The target is an SRPBCC domain-containing protein from Sphingobacteriaceae.

Target sequence: MKDTLEARVKVKGSKEKVWELWTKVEYVKIWNVPFQDWHCPKVINDVRTGGTFDFRMEKKDGSEGFNYKGSYTLVIPYARIELLQEDGRKSTVHFTEQDGNTTIVEQFEAEEKTELGLQQEFCQSVLNRFKAFAEGNLKG

Starting minibinder sequence: SEDAGLSPEEAIERARRLIASGESDDLARALRIVLRRRRSGSFTSEQTRALARELGGKMPPGWFDFLLEKARRNQ

The two are predicted to dock like this:
Amino acid sequence: MKDTLEARVKVKGSKEKVWELWTKVEYVKIWNVPFQDWHCPKVINDVRTGGTFDFRMEKKDGSEGFNYKGSYTLVIPYARIELLQEDGRKSTVHFTEQDGNTTIVEQFEAEEKTELGLQQEFCQSVLNRFKAFAEGNLKG
Amino acid sequence: SEDAGLSPEEAIERARRLIASGESDDLARALRIVLRRRRSGSFTSEQTRALARELGGKMPPGWFDFLLEKARRNQ
């Protein structure tokens, strides 16, 4: 049995703009690689029902790398993304606009070996990082 | 371990310096301290969550699982 956790953030902007920043390869490459000693040489992000994603992250010195992979099981443009990670964990991302702001809610299955509170904080911080990027406040 | 003999306060400071470095290997080291000290009871849940929040500010999607695995490897 997998526990489900939730994180949320309110971002200035229309759902169409926030969706673009969340999904387009050129933006994913920016907010997905915060470390100076790494780069993201390849992003595949086919955001449609039945599409797949594969984000390749590598150390610049070539010593290490990994892929973040999965498939999109449902995509409702500007509103909802459901995905299945490579290890079978599910995640759902909702986009709801009100008064010029878009609220992102992510509901995700927890990894079983790590405390739930720690995982919730990590996910919430990722959303906060995206908010900073989307609002022009992310440095680096 | 790199935090052996440190007080909880000293270990928190060590972890924060590692988080601030901007190097991925240092983030893995910081996460290792957090996991060890939480498991031993040296860090409270509140201290652990605060450091996790600081770590998460450096971790986009996909990085958590990678750094977690790296932090768990027997060194």

All structures and binding effects described here are computed predictions, not measurements.

## Design 1: M59->W, F64->V, K70->Y

In the starting binder, which is the first baseline, loop residue M59 rests on target F122. On helix 4, F64 lies against target T114, Q119 and F122, and K70 forms a salt bridge with target E64. Per the model, these three mutations probably impair recognition severely. No reliable bound structure emerges, so disturbed packing and the missing positive charge cannot be separated as causes.

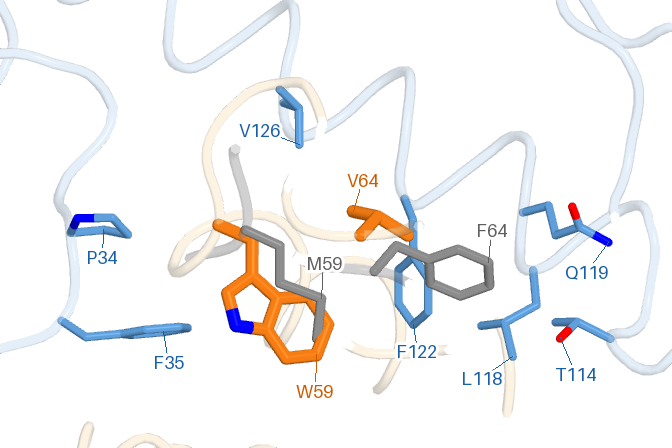
M59->W and F64->V near target F35, L118 and F122, with old side chains gray, new ones orange and target residues blue. Here and below, any dashes link polar atoms that lie close in one sampled model; the discussion ignores those that don't recur across predictions.

## Design 2: K58->R, L67->K, R72->Y

Binder K58, on helix 3, grazes target P34 and F35. On helix 4, L67 has no regular partner, while R72 pairs with target E111 and hydrogen bonds to target T114 and the K113 backbone. The computed verdict on this variant is detrimental. Its placement is uncertain. Tyrosine cannot replace arginine's salt bridge, a plausible cost, though the other mutations may contribute.

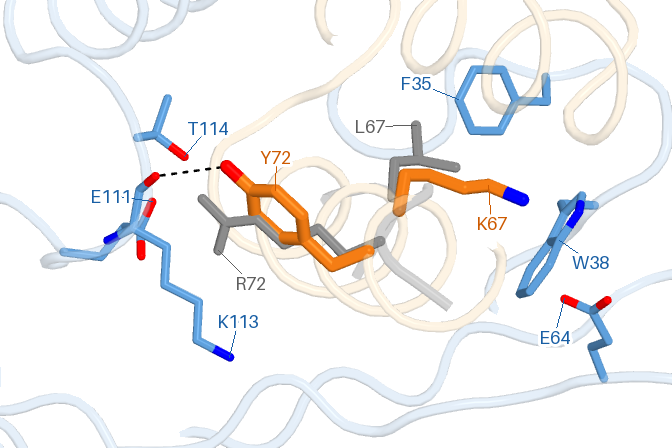
R72->Y and L67->K, with target F35, W38, E111, K113 and T114.

## Design 3: G57->Q, K58->V, L68->T

On binder helix 3, G57 hydrogen bonds through its backbone to target R129, and K58 skims target P34 and F35. L68, on helix 4, brushes target E111 and T114. With these mutations included, the binder is expected to track the baseline closely, and they are not kept. Q57 preserves the backbone bond, which evidently does not require glycine. V58 remains peripheral, T68 has no lasting contact, and binder R49 loses its salt bridge to target E121.

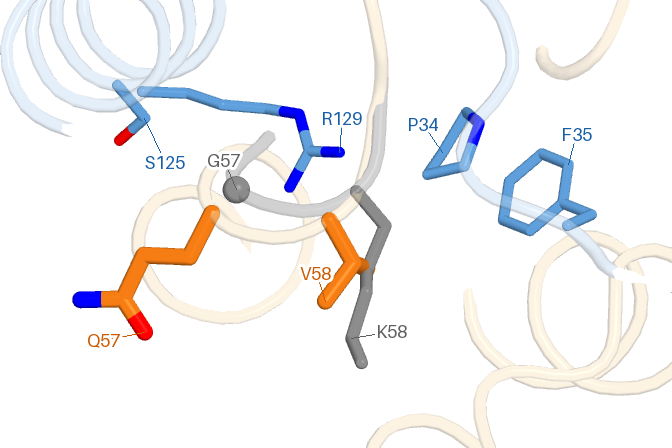
K58->V and G57->Q, with target P34, F35, S125 and R129.

## Design 4: D25->N, F64->P, K70->H

Binder D25, on helix 2, pairs with target K59 and lies near the like-charged target E64, the partner of binder K70. Binder F64 meets target T114, Q119 and F122. As a variant of the baseline, this design is predicted to be a weaker binder. The model cannot place it with confidence. Two salt bridges are at risk and proline may distort helix 4, but neither effect is isolated.

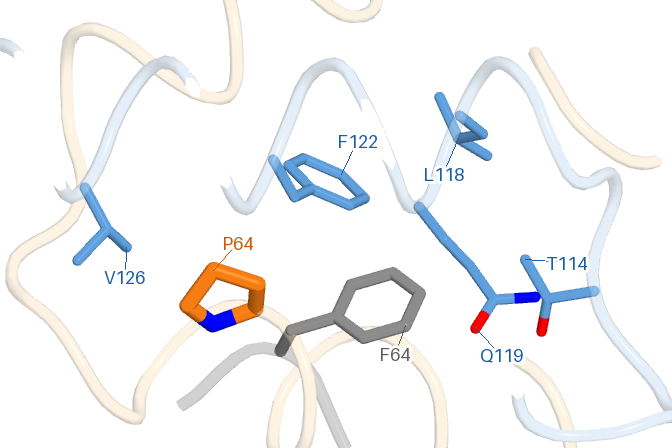
F64->P, with target T114, L118, Q119 and F122.

## Design 5: E23->R

Binder E23 sits in the loop before helix 2, near another negative charge, target D37. Per the model, E23->R probably leaves recognition unchanged, and the baseline stands. R23 hardly reaches D37, and binder P61 loses contact with target Y68. The charge reversal creates no salt bridge, which may be why it gains nothing.

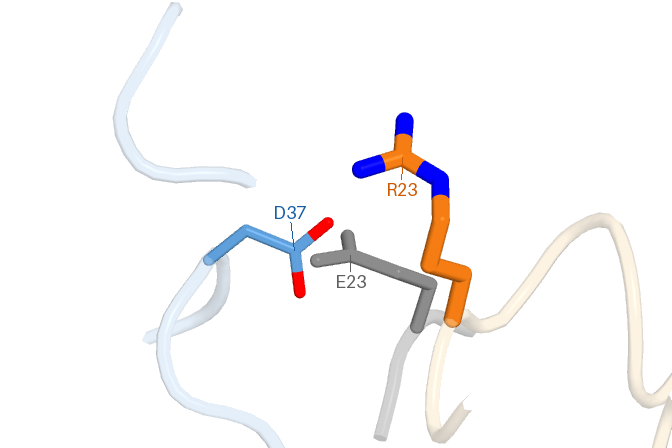
E23->R beside target D37.

## Design 6: E23->K, L27->W, W63->T

Binder E23 neighbors target D37, and L27, on helix 2, leans on target F35. W63, on helix 4, hydrogen bonds to the target's N32 backbone and spreads across its P34, F35, W38, M57 and F66. The model judges the combination inconsequential, and it is set aside. T63 retains only target P34 and F35, W27 touches the same pair, and K23 meets D37. Either the tryptophan at 63 contributes less than its contacts suggest, or the other mutations compensate.

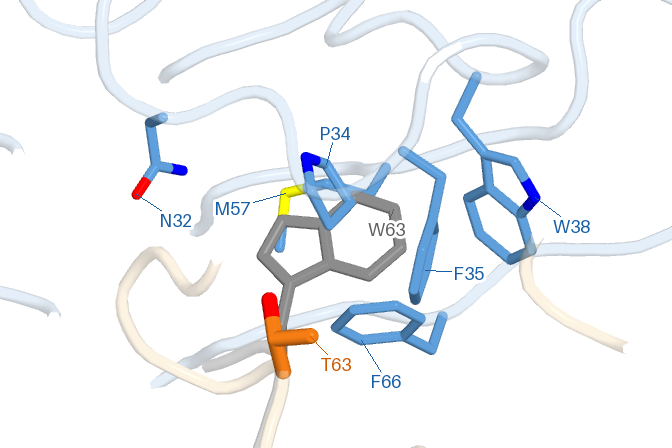
W63->T, with target N32, P34, F35, W38, M57 and F66.

## Design 7: R49->K

On binder helix 3, R49 forms a salt bridge with target E121 and a hydrogen bond to the backbone of target G117. With R49->K in place, predicted binding stays close to the baseline, which keeps its arginine. K49 lies against E121 without either bond, and binder P61 parts from target Y68. Those two bonds therefore seem to add little, as is common for polar contacts competing with water.

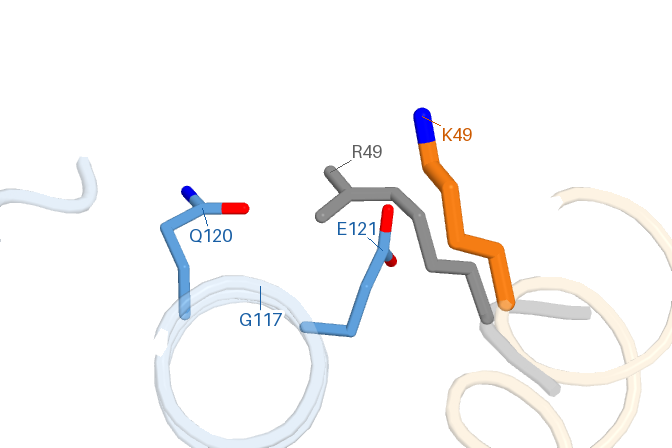
R49->K, with target G117, Q120 and E121.

## Design 8: G57->E, P60->F, F66->R

The backbone of binder G57 bonds to target R129, and loop residue P60 sits against target N32 and P34. Binder F66, on helix 4, contacts the target's W38, E64 and F66. This variant is modelled as a weaker binder than the baseline. No dependable pose shows why, although losing a rigid proline or putting a charge against aromatic rings could each be costly.

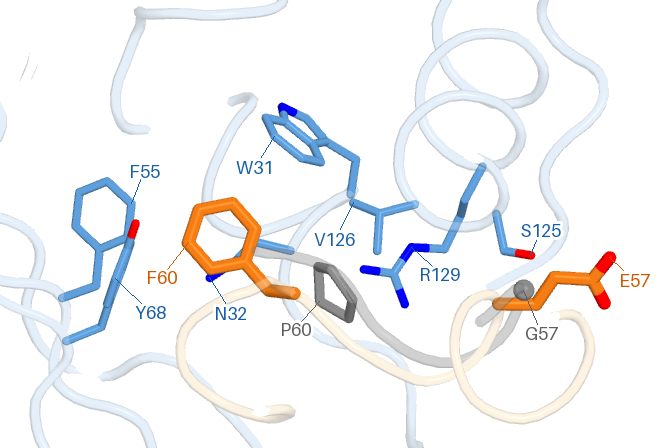
P60->F and G57->E, with target W31, N32, Y68 and R129.

## Design 9: E23->H

Histidine replaces the binder's loop glutamate near target D37. Per the model, E23->H probably leaves recognition intact, and the starting binder remains the baseline. H23 makes only glancing contact with D37. Together with the arginine and lysine variants, this suggests that repulsion here is a minor burden.

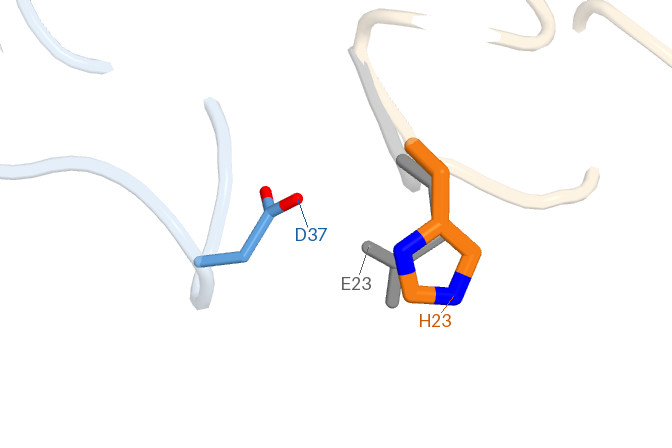
E23->H beside target D37.

## Design 10: W63->M

Binder W63 now changes alone, at its site against the target's N32 backbone and nonpolar P34, F35, W38, M57 and F66. The predicted verdict is beneficial, and W63->M enters the baseline. M63 gives up the N32 bond and the M57 contact but keeps the rest. Binder G22 and R49 gain hydrogen bonds to target Q36 and Q120 respectively, binder M59 reaches target F35, and binder P61 leaves target W31 and Y68. A flexible hydrophobic chain may let the binder settle better than the rigid indole does, while covering more of the patch than threonine.

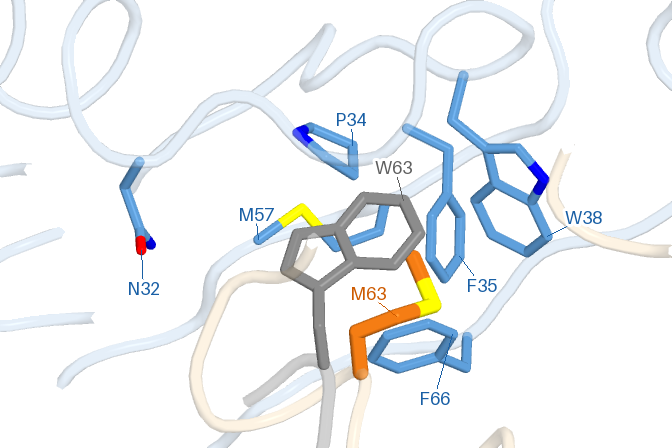
W63->M, with target N32, P34, F35, W38, M57 and F66.

## Design 11: F64->Q

In the new baseline, binder F64 rests on target L118, Q119 and F122. As long as F64->Q is included, the binder is expected to outbind that baseline, so the mutation is carried forward. Q64 still lies against F122 and adds a hydrogen bond to its backbone. Binder L68 also reaches target F122, while binder L55 leaves it and binder S24 loses its packing against target W38. Glutamine probably suits the site because it combines packing with a polar bond that phenylalanine, valine and proline side chains cannot make.

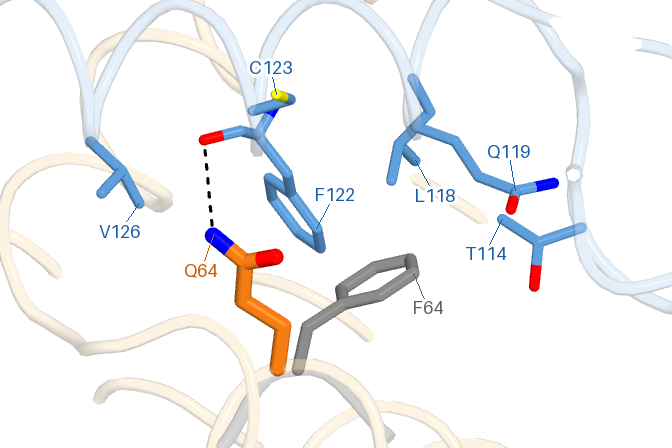
F64->Q, with target L118, Q119, F122 and C123.

## Design 12: L27->I

Binder L27, on helix 2, leans on target F35. As a variant of the baseline, L27->I is predicted to be a far weaker binder. It has no trustworthy pose, so contacts do not explain the drop. Since tryptophan is tolerated here in design 6, albeit with other mutations, the difficulty may be isoleucine's branching next to the helix backbone.

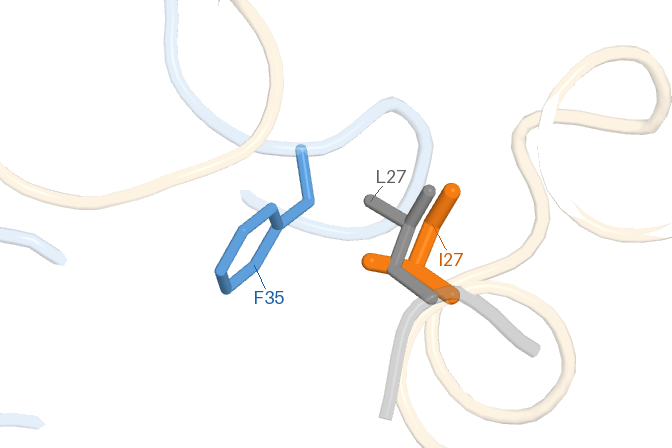
L27->I beside target F35, with the variant laid onto the earlier design's pose.

## Design 13: D25->K, M59->L, L67->V

In this baseline, binder D25 only brushes target K59, binder M59 contacts target F35 and F122, and binder L67 also meets F35. Per the model, these mutations probably impair recognition greatly. The bound arrangement is unresolved. K25 could repel target K59, and the shorter branched side chains could fit the aromatic rings poorly, but their shares are unknown.

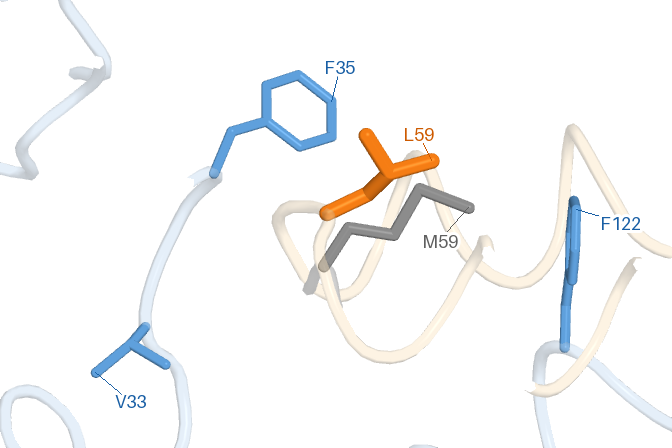
M59->L with target V33, F35 and F122, superimposed on the earlier design's pose.

## Design 14: R38->F, G57->A, G62->I

Binder R38, on helix 2, forms a salt bridge with target E115, and G57 has its backbone bond to target R129. G62, early in helix 4, scarcely meets target F66 and Y68. The computed verdict is beneficial, and all three mutations join the baseline.

I62 nestles against target F55, M57 and Y68, and its backbone hydrogen bonds to target N32. F38 touches E115 without the salt bridge, and A57 loses the R129 bond. Binder P61 gains contact with target N32 and R129, and binder L55 returns to target F122. Meanwhile, binder R49 and R53 lose hydrogen bonds to target Q120 and S125, and binder M59 leaves target F35. Filling a hydrophobic space that glycine left empty is a plausible source of the gain, but no design tests G62->I alone.

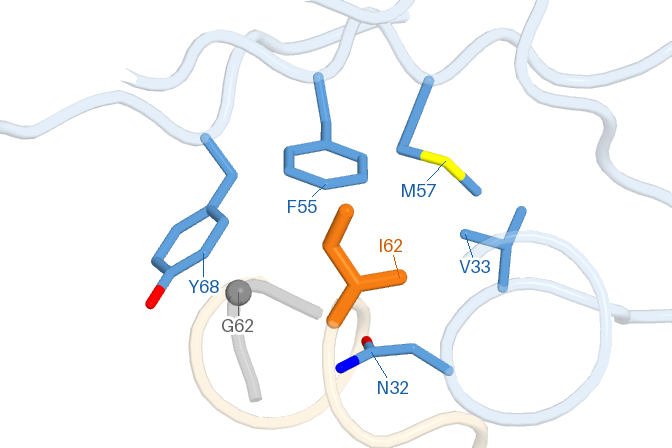
G62->I, with target N32, V33, F55, M57 and Y68.

## Design 15: P61->S

Binder P61 begins helix 4 and fits against target N32, V126 and R129. With P61->S included, the binder is expected to underperform the baseline by a wide margin. The model finds no convincing placement. Proline's ring probably supplies both nonpolar contact and backbone restraint, and a small, polar serine offers little of either.

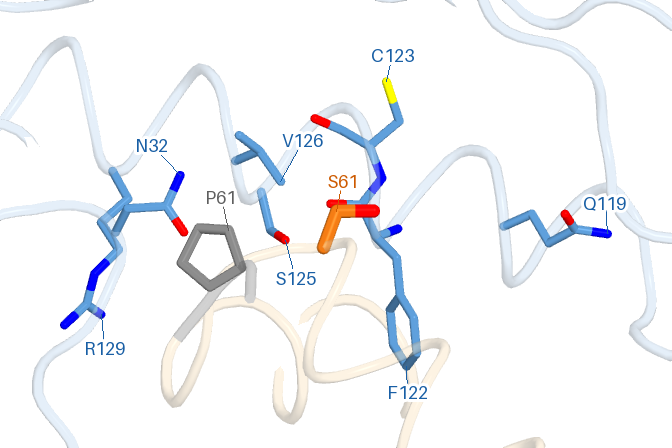
P61->S with target N32, V126 and R129, overlaid on the earlier design's pose.

## Design 16: S24->V

At the start of binder helix 2, S24 lies against target F35 and W38 and hydrogen bonds to target D37 and W38. The S24->V variant is predicted to bind far more weakly than the baseline. Its contacts cannot be assigned reliably. Valine lacks the hydroxyl needed for the side-chain bonds, and its branching may crowd a close fit.

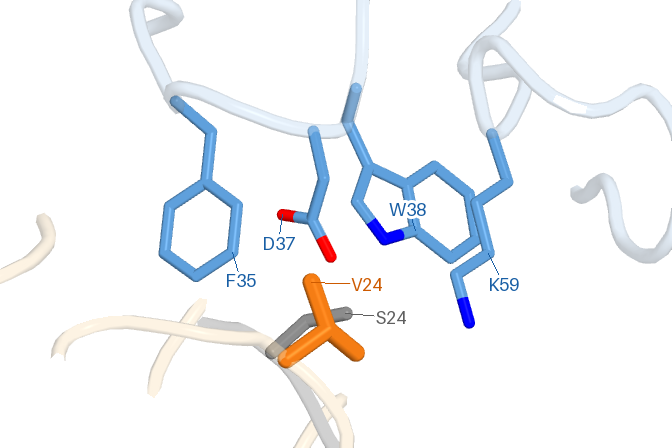
S24->V with target F35, D37 and W38, placed in the earlier design's pose.

## Design 17: D25->L, L35->N, R72->K

On binder helix 2, D25 pairs with target K59, and L35 grazes target T114 and L118. Binder R72 engages target E111, K113 and T114. Per the model, these mutations probably impair recognition sharply, and they are discarded. L25 has no stable partner, N35 remains marginal, and K72 keeps only the E111 salt bridge. Binder L67 gains contact with target F35, and binder K70 no longer lies close to target K59. The lost polar bonds at 25 and 72 may outweigh those changes, though no single mutation can be blamed.

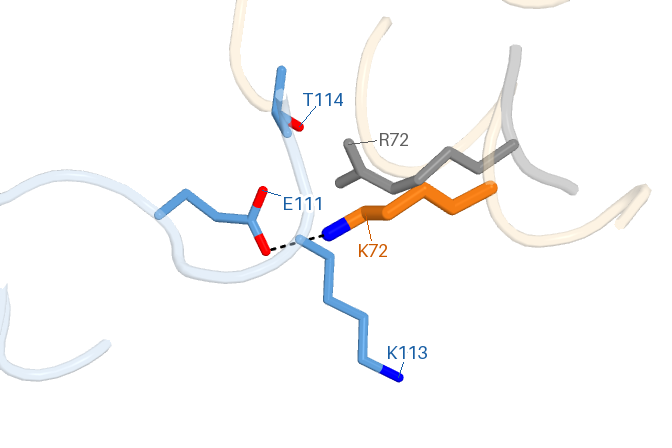
R72->K, with target E111, K113 and T114.

## What the target wants from a binder

The best overall is design 14, which carries R38->F, G57->A, G62->I, W63->M and F64->Q. It is predicted to bind far better than the starting binder, with a confidently modelled interface.

Final sequence: SEDAGLSPEEAIERARRLIASGESDDLARALRIVLRRFRSGSFTSEQTRALARELGAKMPPIMQDFLLEKARRNQ

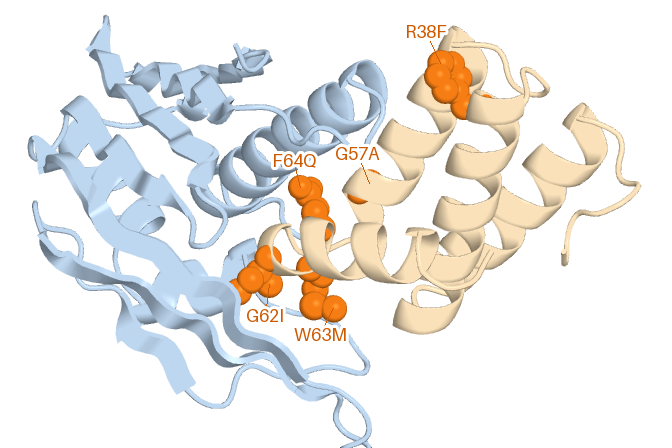
The whole final complex, with the target pale blue, the binder pale orange and side chains that differ from the start as orange spheres.

The predictions favor an interface centered on the start of binder helix 4: proline at 61, flexible methionine at 63 against target W38 and F66, and glutamine at 64, bonding to target S125 and the F122 backbone. Isoleucine at 62 covers target F55, M57 and Y68, although its support comes from a combined change. Binder A52, L55, M59 and L68 add nonpolar packing around target F122.

At the start of binder helix 2, the model favors a small hydrogen-bonding serine at 24 and leucine at 27, both beside target F35. Binder D25, K70 and R72 pair with target K59, E64 and E111 and seem worth keeping, though each is altered only alongside other mutations. The charge at binder position 23 and the choice of arginine or lysine at 49 appear to matter little.

The predictions argue most directly against valine at 24, isoleucine at 27 and serine at 61. They also caution against assuming that an aromatic target surface needs aromatic partners: at 63 and 64, slimmer, flexible side chains give better computed binding.